Q: Which surface does this nanobody cover? Its target is the SWIB/MDM2 domain of zinc finger CCCH domain-containing protein 19 from Arabidopsis thaliana.

Target sequence: SDETMEWASKELLDLVVHMRRGDRSFLPMLEVQTLLLAYIKRYNLRDPRRKSQVICDSRLQNLFGKSHVGHFEMLNLLDSHFLK

Starting nanobody: EVQLLESGGGEVQPGGSLRLSCAASGFTISRFPMSWYRQAPGKQREWVSTIIPSGSTHYAESVKGRFTISRDNAKNTLYLQMSSLRAEDTAVYYCATHAGPGGSSDDFGFREYWGQGTLVTVKP

Here is the predicted structure of the unmutated complex.
Amino acid sequence: SDETMEWASKELLDLVVHMRRGDRSFLPMLEVQTLLLAYIKRYNLRDPRRKSQVICDSRLQNLFGKSHVGHFEMLNLLDSHFLK
Amino acid sequence: EVQLLESGGGEVQPGGSLRLSCAASGFTISRFPMSWYRQAPGKQREWVSTIIPSGSTHYAESVKGRFTISRDNAKNTLYLQMSSLRAEDTAVYYCATHAGPGGSSDDFGFREYWGQGTLVTVKP
């Protein structure tokens, strides 16, 4: 294995760097969950007809591979984006 | 109301083992990521381990191979099995999660919930 590898996928790092003004330092799952929820709120991505659903913008579609994701689905999909 | 109550802390010799418990009420732990954090005196709180709804587990590098996170969904209780304990593991250990208001999973209005902590002391 390569210990110099980034701690997260390119897609997750893109979100993290965006939300943290360029900081790409390691962030544990709970803190990533917090950032993701803040992102969804900032860009008003909740489906108004299905409150448990997110309508993915281009960044979240790159991250999750879907146009709509549920809350629990999002959390499970994040698992594979942690590389360390 | 959402509550998290840690227990199982105590004093232990280096190389020893302890099992921490976090009894949860007001929400179903299998529906949320559940985490352990710790804070040593004078240091910032640091992440230790997480179990997600699928059962997948993640560990900080400093504890990998020595600590095991698990849960008992019937008892709504999170565990941290600690072994090969070292002096640097001395800290107050906290369980934590994000859940909706009142423990709901139906709304994106998640709140952070933390227990009050349980002290683990590893003798020098």

A: It covers a mostly helical face, where the target's hydrophobic M29, L30, L37, F72 and L75 lie among polar residues such as T34, R46 and D79. All three CDRs and some framework residues take part. Numbering is sequential along each chain, with no antibody scheme. Every structure and outcome here is a computer prediction rather than a measurement.

Q: Each step is compared with the incumbent, the best design so far. What does H98Y do?

A: The binder's H98, in CDR3, rests against target L30, Q33 and T34 and hydrogen-bonds to T34. Tyrosine is predicted to be tolerated, without gain, so the incumbent stays. Y98 touches L30, Q33 and L37 on the target, perhaps trading the hydrogen bond for packing of similar worth.

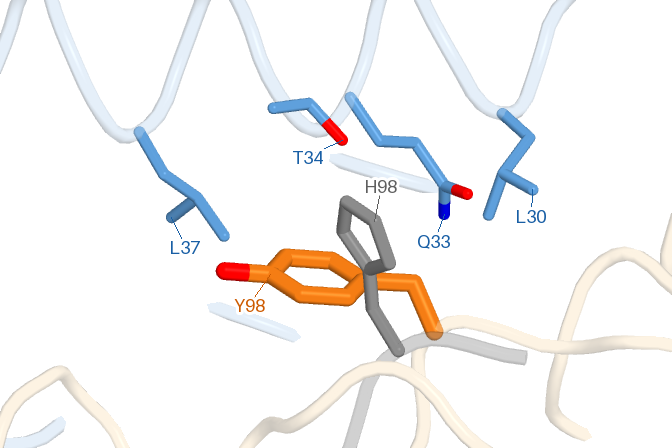
H98Y beside target L30, Q33, T34 and L37, with the old side chain gray, the new one orange and target residues blue. Only one of the repeated predictions is pictured each time, with dashes for its possible hydrogen bonds; the text counts only contacts that most of the models share.

Q: And R31W, in CDR1?

A: R31 lies against target F72. The change is expected neither to help nor to hurt, and is not kept. Tryptophan meets the same ring, suggesting that arginine's long side chain already covers it adequately.

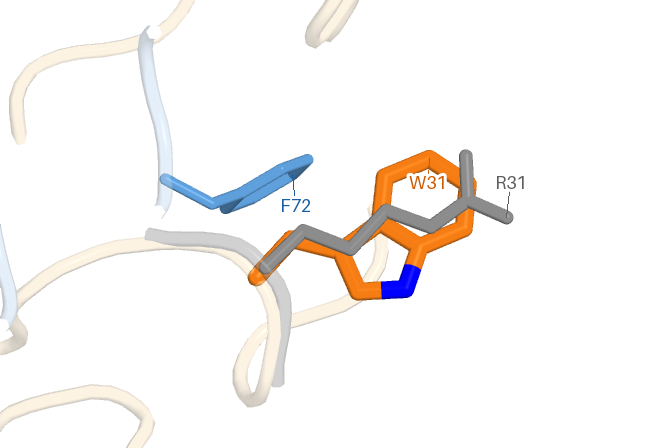
R31W next to target F72.

Q: What about F108S, in CDR3?

A: F108 nestles among target L37, R46, K51, S52, V54, H71 and M74. Serine is predicted to be damaging. The complex cannot be modelled reliably, so the new contacts are unknown, but such a small residue would probably leave the ring's space empty.

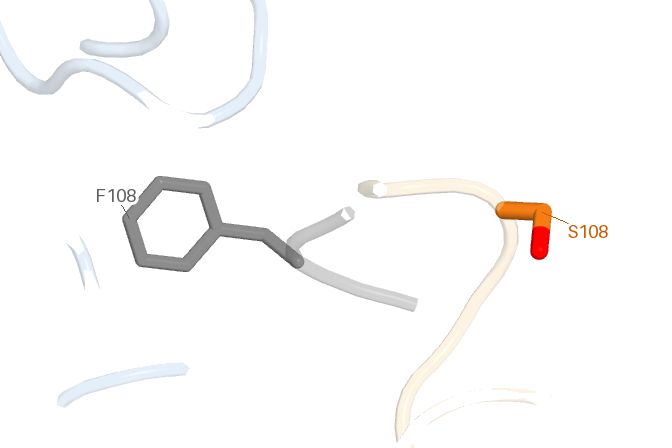
F108S, with the old binder laid onto the new pose and no target residue near enough to draw.

Q: How does F108L compare?

A: Leucine replaces the same ring beside target L37 and R46, and is expected to hurt. No dependable pose emerges. Leucine is hydrophobic too, so the site may also need phenylalanine's size or flat shape.

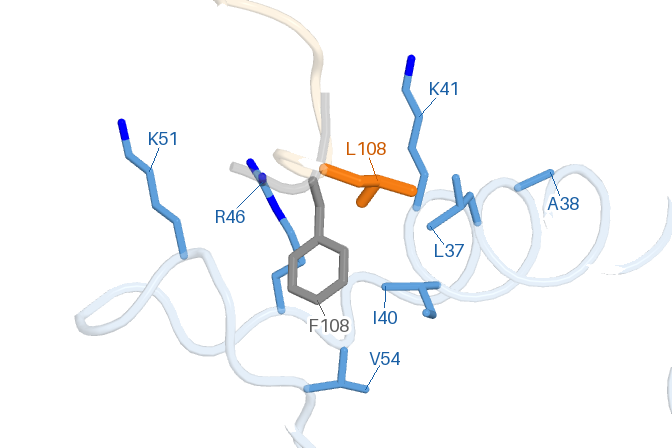
F108L among target residues including L37, I40, K41 and R46.

Q: And F108T?

A: This puts a short, branched alcohol in the ring's niche, and the prediction is that it is damaging. The binder's placement is uncertain; threonine presumably offers too little nonpolar surface.

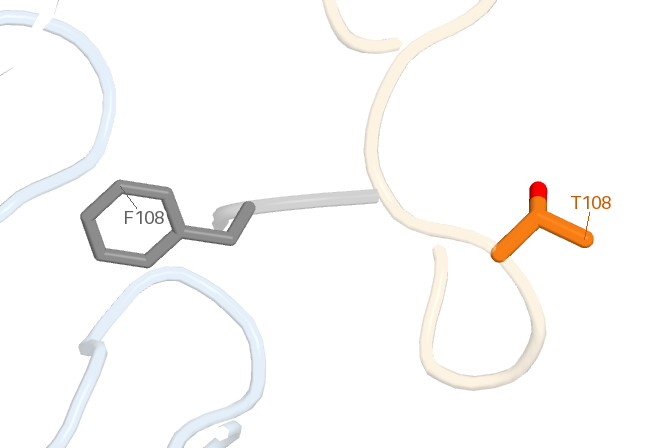
F108T, with the old binder overlaid on the new pose and no target residue within drawing range.

Q: What happens with F32Y/H98F/F108T?

A: F32 in CDR1 only grazes target H71 and F72, H98 hydrogen-bonds to target T34, and F108 fills its niche. Together the changes are expected to hurt, and they give no trustworthy structure. F108T could suffice to explain that, given its result alone, but the others' effects cannot be separated.

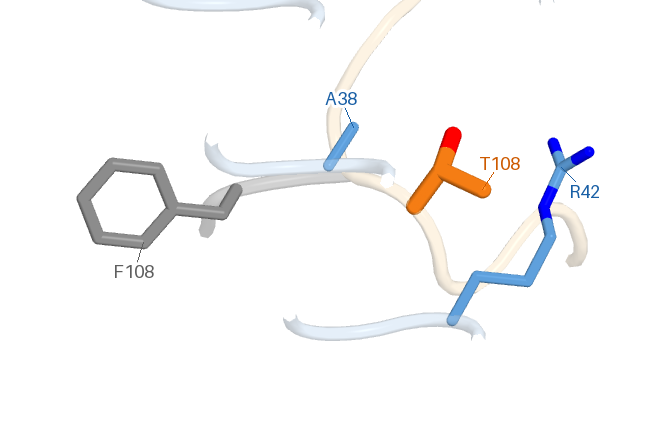
F108T near target A38 and R42, with the old binder laid onto the new pose.

Q: What does F108Q give?

A: It swaps the ring lying between target L37 and H71 for a flexible amide. This is predicted to be damaging, leaving the starting design as incumbent. The pose is unreliable, though the result fits a site that prefers a broad hydrophobic ring.

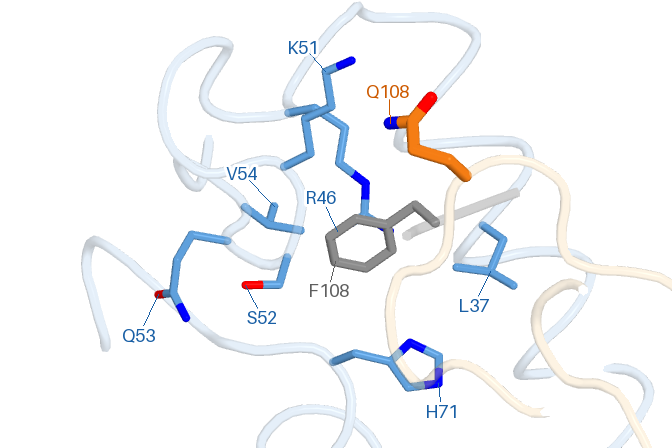
F108Q amid target residues including L37, R46, V54 and H71.

Q: What about its neighbor, with D107P?

A: D107 forms a salt bridge with target R46. Proline is predicted to be highly advantageous, and this design becomes the incumbent. P107 packs against target L37 and H71, while binder D106 takes over the bridge to R46 and binder H98 gains a backbone hydrogen bond to target Q33. Some packing on target L30 is lost. Proline restricts the backbone, so it may hold CDR3 in a suitable shape while adding nonpolar contact.

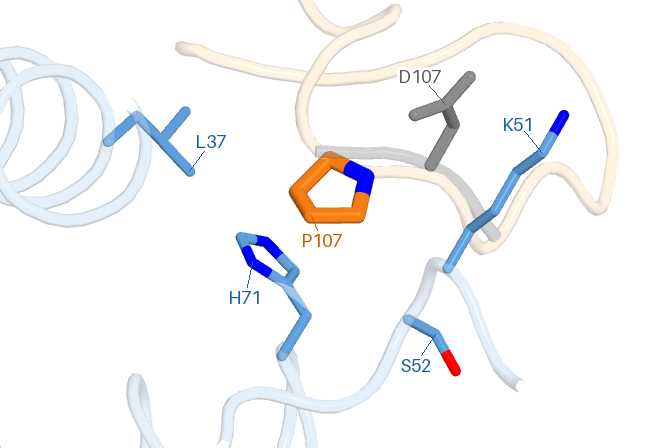
D107P with target L37, K51, S52 and H71, the old binder overlaid on the new pose.

Q: From there, how does F32Y/P107D/R111K fare?

A: F32 touches target F72, P107 touches target L37 and H71, and R111 in CDR3 has no lasting contact. The set is expected to hurt and is dropped. Y32 keeps F72, K111 finds no steady partner, D107 merely brushes target R46, and binder D106 loses its bridge. Removing the proline is the likeliest cause, although this step does not isolate it.

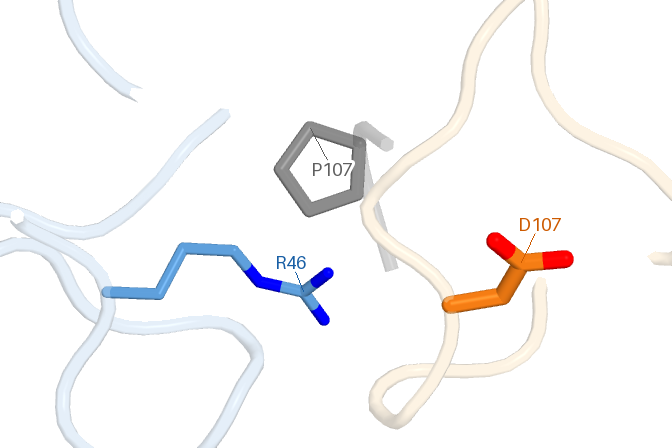
P107D near target R46, with the old binder laid onto the new pose.

Q: And S54N/S104W/F108S?

A: S54 in CDR2 skims target N76 and D79, S104 in CDR3 skims target F72, and F108 now sits against target L37, I40, K41 and R46. The combination is predicted to be severely damaging. Without a credible pose, F108S is a suspect from its earlier result, but the other changes may contribute.

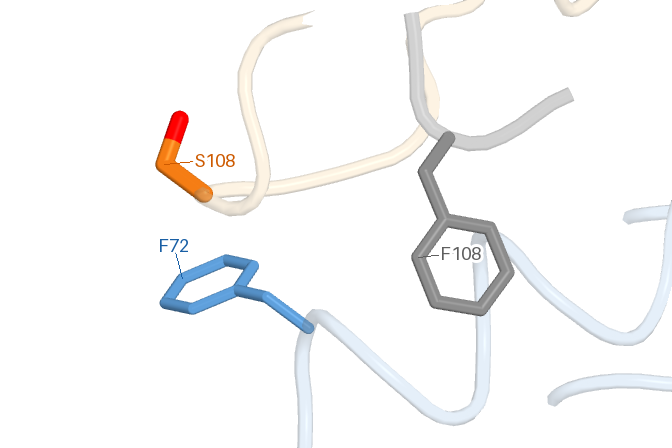
F108S with target F72, the old binder overlaid on the new pose.

Q: What does H58R do in CDR2?

A: H58 hydrogen-bonds to target D79. Arginine is expected to help greatly, and joins P107 in the incumbent. R58 makes a salt bridge with D79, hydrogen-bonds to the backbone of target F82 and K84, and leans on F82. Its reach and positive, hydrogen-donating tip probably let it engage the acid and backbone oxygens together.

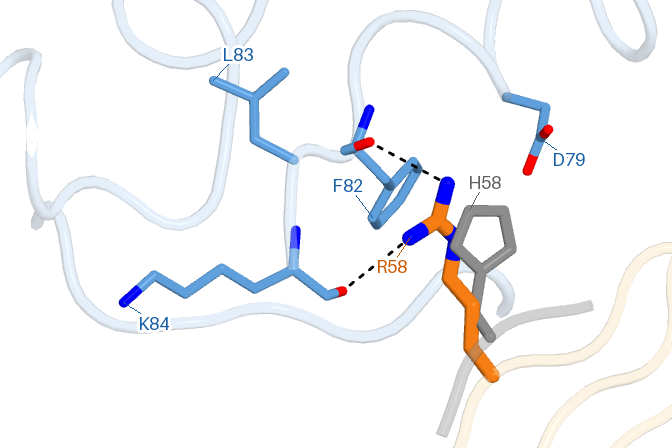
H58R beside target D79, F82, L83 and K84.

Q: What about F32Y by itself?

A: F32 rests on target F72. Tyrosine is predicted to be tolerated, leaving the incumbent in place. It keeps that contact, and the added hydroxyl appears to contribute little.

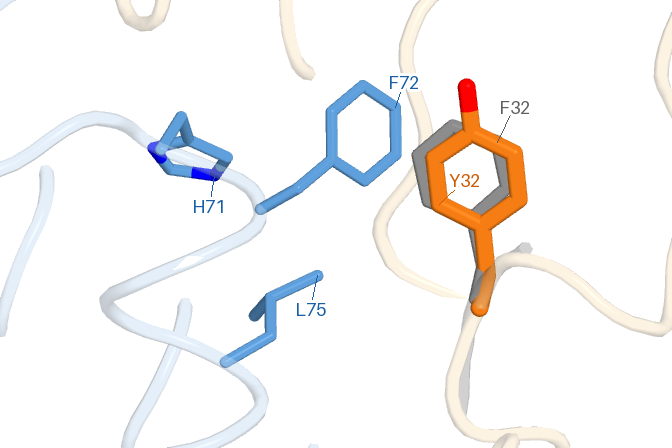
F32Y near target H71, F72 and L75.

Q: And E112V, in CDR3?

A: E112 touches target L30 and hydrogen-bonds to target T34. The expected effect is neutral, so valine is not adopted. V112 still meets L30, and binder H98 now hydrogen-bonds to T34, which may compensate.

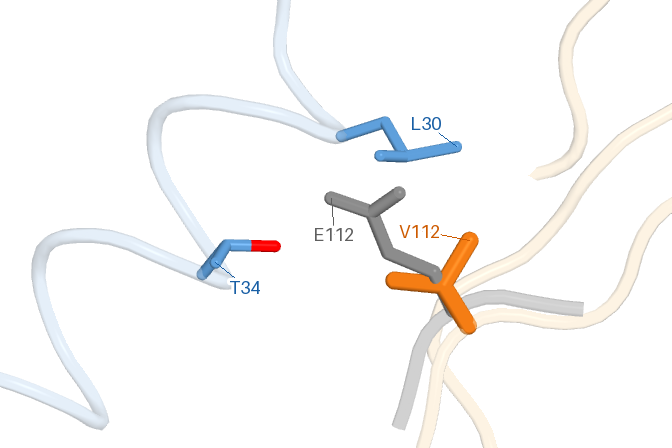
E112V beside target L30 and T34.

Q: What comes of F32Y/I52M/E112V?

A: F32 and E112 begin with those same contacts, while I52 in CDR2 lies against target D79. The trio is predicted to be slightly advantageous, and all three enter the incumbent. Y32 and V112 keep their packing partners, M52 reaches target M29 as well as D79, and binder S54 and S56 gain hydrogen bonds to D79. Flexible methionine may let CDR2 settle better, but without a step testing it alone, the credit stays with the combination.

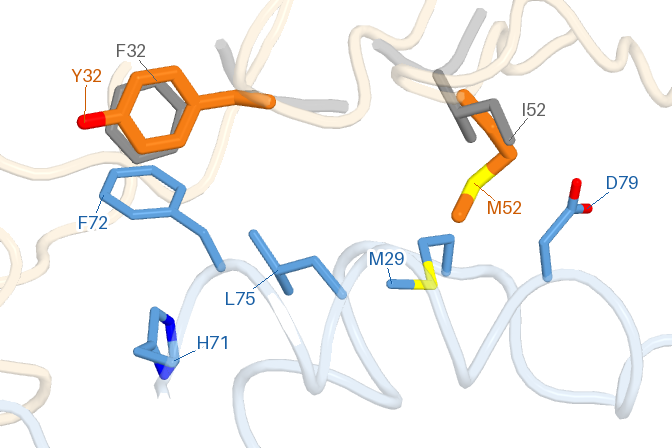
I52M and F32Y with target M29, H71, F72, L75 and D79.

Q: How about P53K, also in CDR2?

A: P53 hardly reaches target N76. Lysine is predicted to be tolerated but is not carried forward. It packs against N76 and hydrogen-bonds to it, so the contacts do not readily explain the lack of gain.

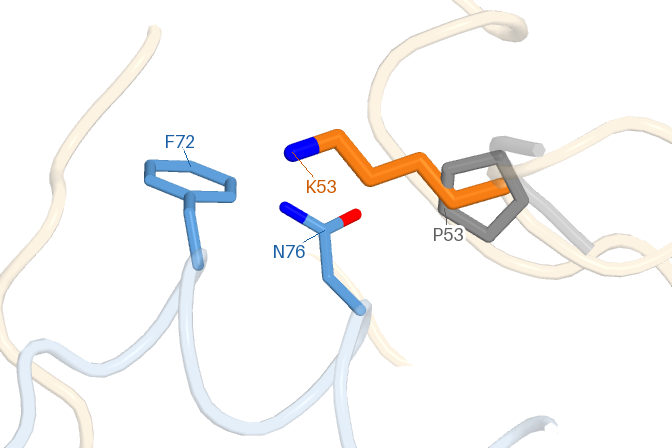
P53K near target F72 and N76.

Q: What does M52I/R58H/V112E do?

A: M52 contacts target M29 and D79, R58 engages target D79, F82 and K84, and V112 touches target L30. Restoring the original residues is expected to hurt badly. No reliable pose results. Losing arginine's network plausibly matters most, given H58R alone, though all three changes could play a part.

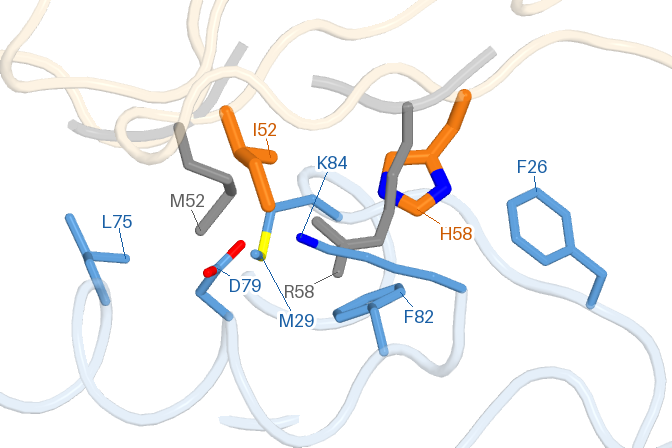
R58H and M52I with target residues including M29, D79, F82 and K84.

Q: And M52R/S105V/F108Y?

A: M52 lies on target M29 and D79, S105 in CDR3 on target F72, and F108 on target L37, I40, K41 and R46. This step is predicted to be very damaging, and its structure is too uncertain to interpret. A charge beside M29, a bulkier residue at 105 or a hydroxyl on the ring could each be responsible.

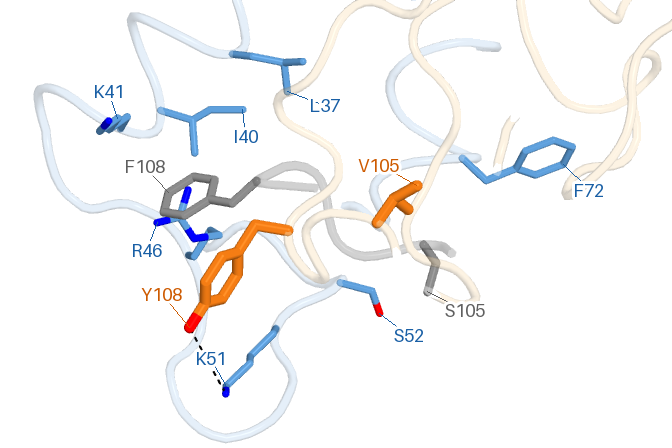
F108Y and S105V with target residues including L37, K41, R46 and F72.

Q: What about F110N, in CDR3?

A: F110 touches target H71. Asparagine is predicted to be tolerated, and the incumbent stands. N110 hydrogen-bonds to the backbone of target T34 and contacts T34 and L37, while binder F108 loses target I40 and K41. The gains and losses may cancel.

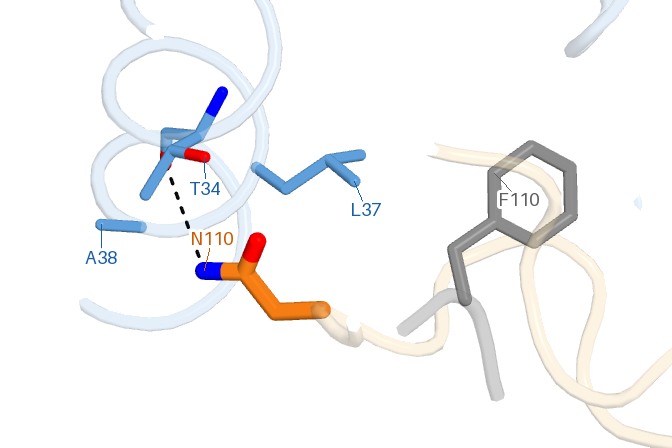
F110N with target T34, L37 and A38, the old binder overlaid on the new pose.

Q: Which design is best overall?

A: The one carrying F32Y/I52M/H58R/D107P/E112V, which has a confidently modelled interface and is predicted to bind far better than the start.

Its sequence: EVQLLESGGGEVQPGGSLRLSCAASGFTISRYPMSWYRQAPGKQREWVSTIMPSGSTRYAESVKGRFTISRDNAKNTLYLQMSSLRAEDTAVYYCATHAGPGGSSDPFGFRVYWGQGTLVTVKP

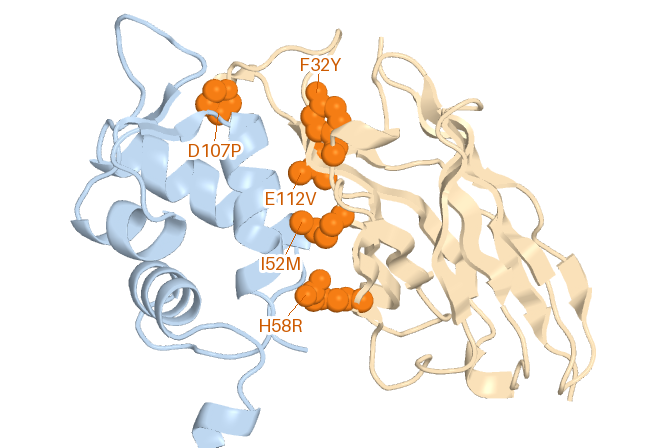
The whole final complex, with the target pale blue, the binder pale orange and side chains that differ from the start as orange spheres.

Q: So what does this target want from a binder?

A: The predictions favor two main anchors. In CDR3, they favor phenylalanine at 108 against target L37, I40, K41 and R46, with proline at 107 and the acidic D106 paired with target R46. In CDR2, they favor arginine at 58 to reach target D79 and the nearby backbone, accompanied by hydrogen bonds from serines 54 and 56.

Elsewhere, binder P33 and H98 and framework Y37 and W47 cover the target stretch from F26 to L37. Binder Y32, M52 and V112 bring a small predicted benefit as a group. Positions 31, 53, 98 and 110 each accept the single substitution tried, so a larger ring or a new hydrogen bond need not improve a design. The clearest thing to avoid is replacing binder F108 with a smaller side chain, whether polar or aliphatic, and the predictions also argue against giving up P107 or R58.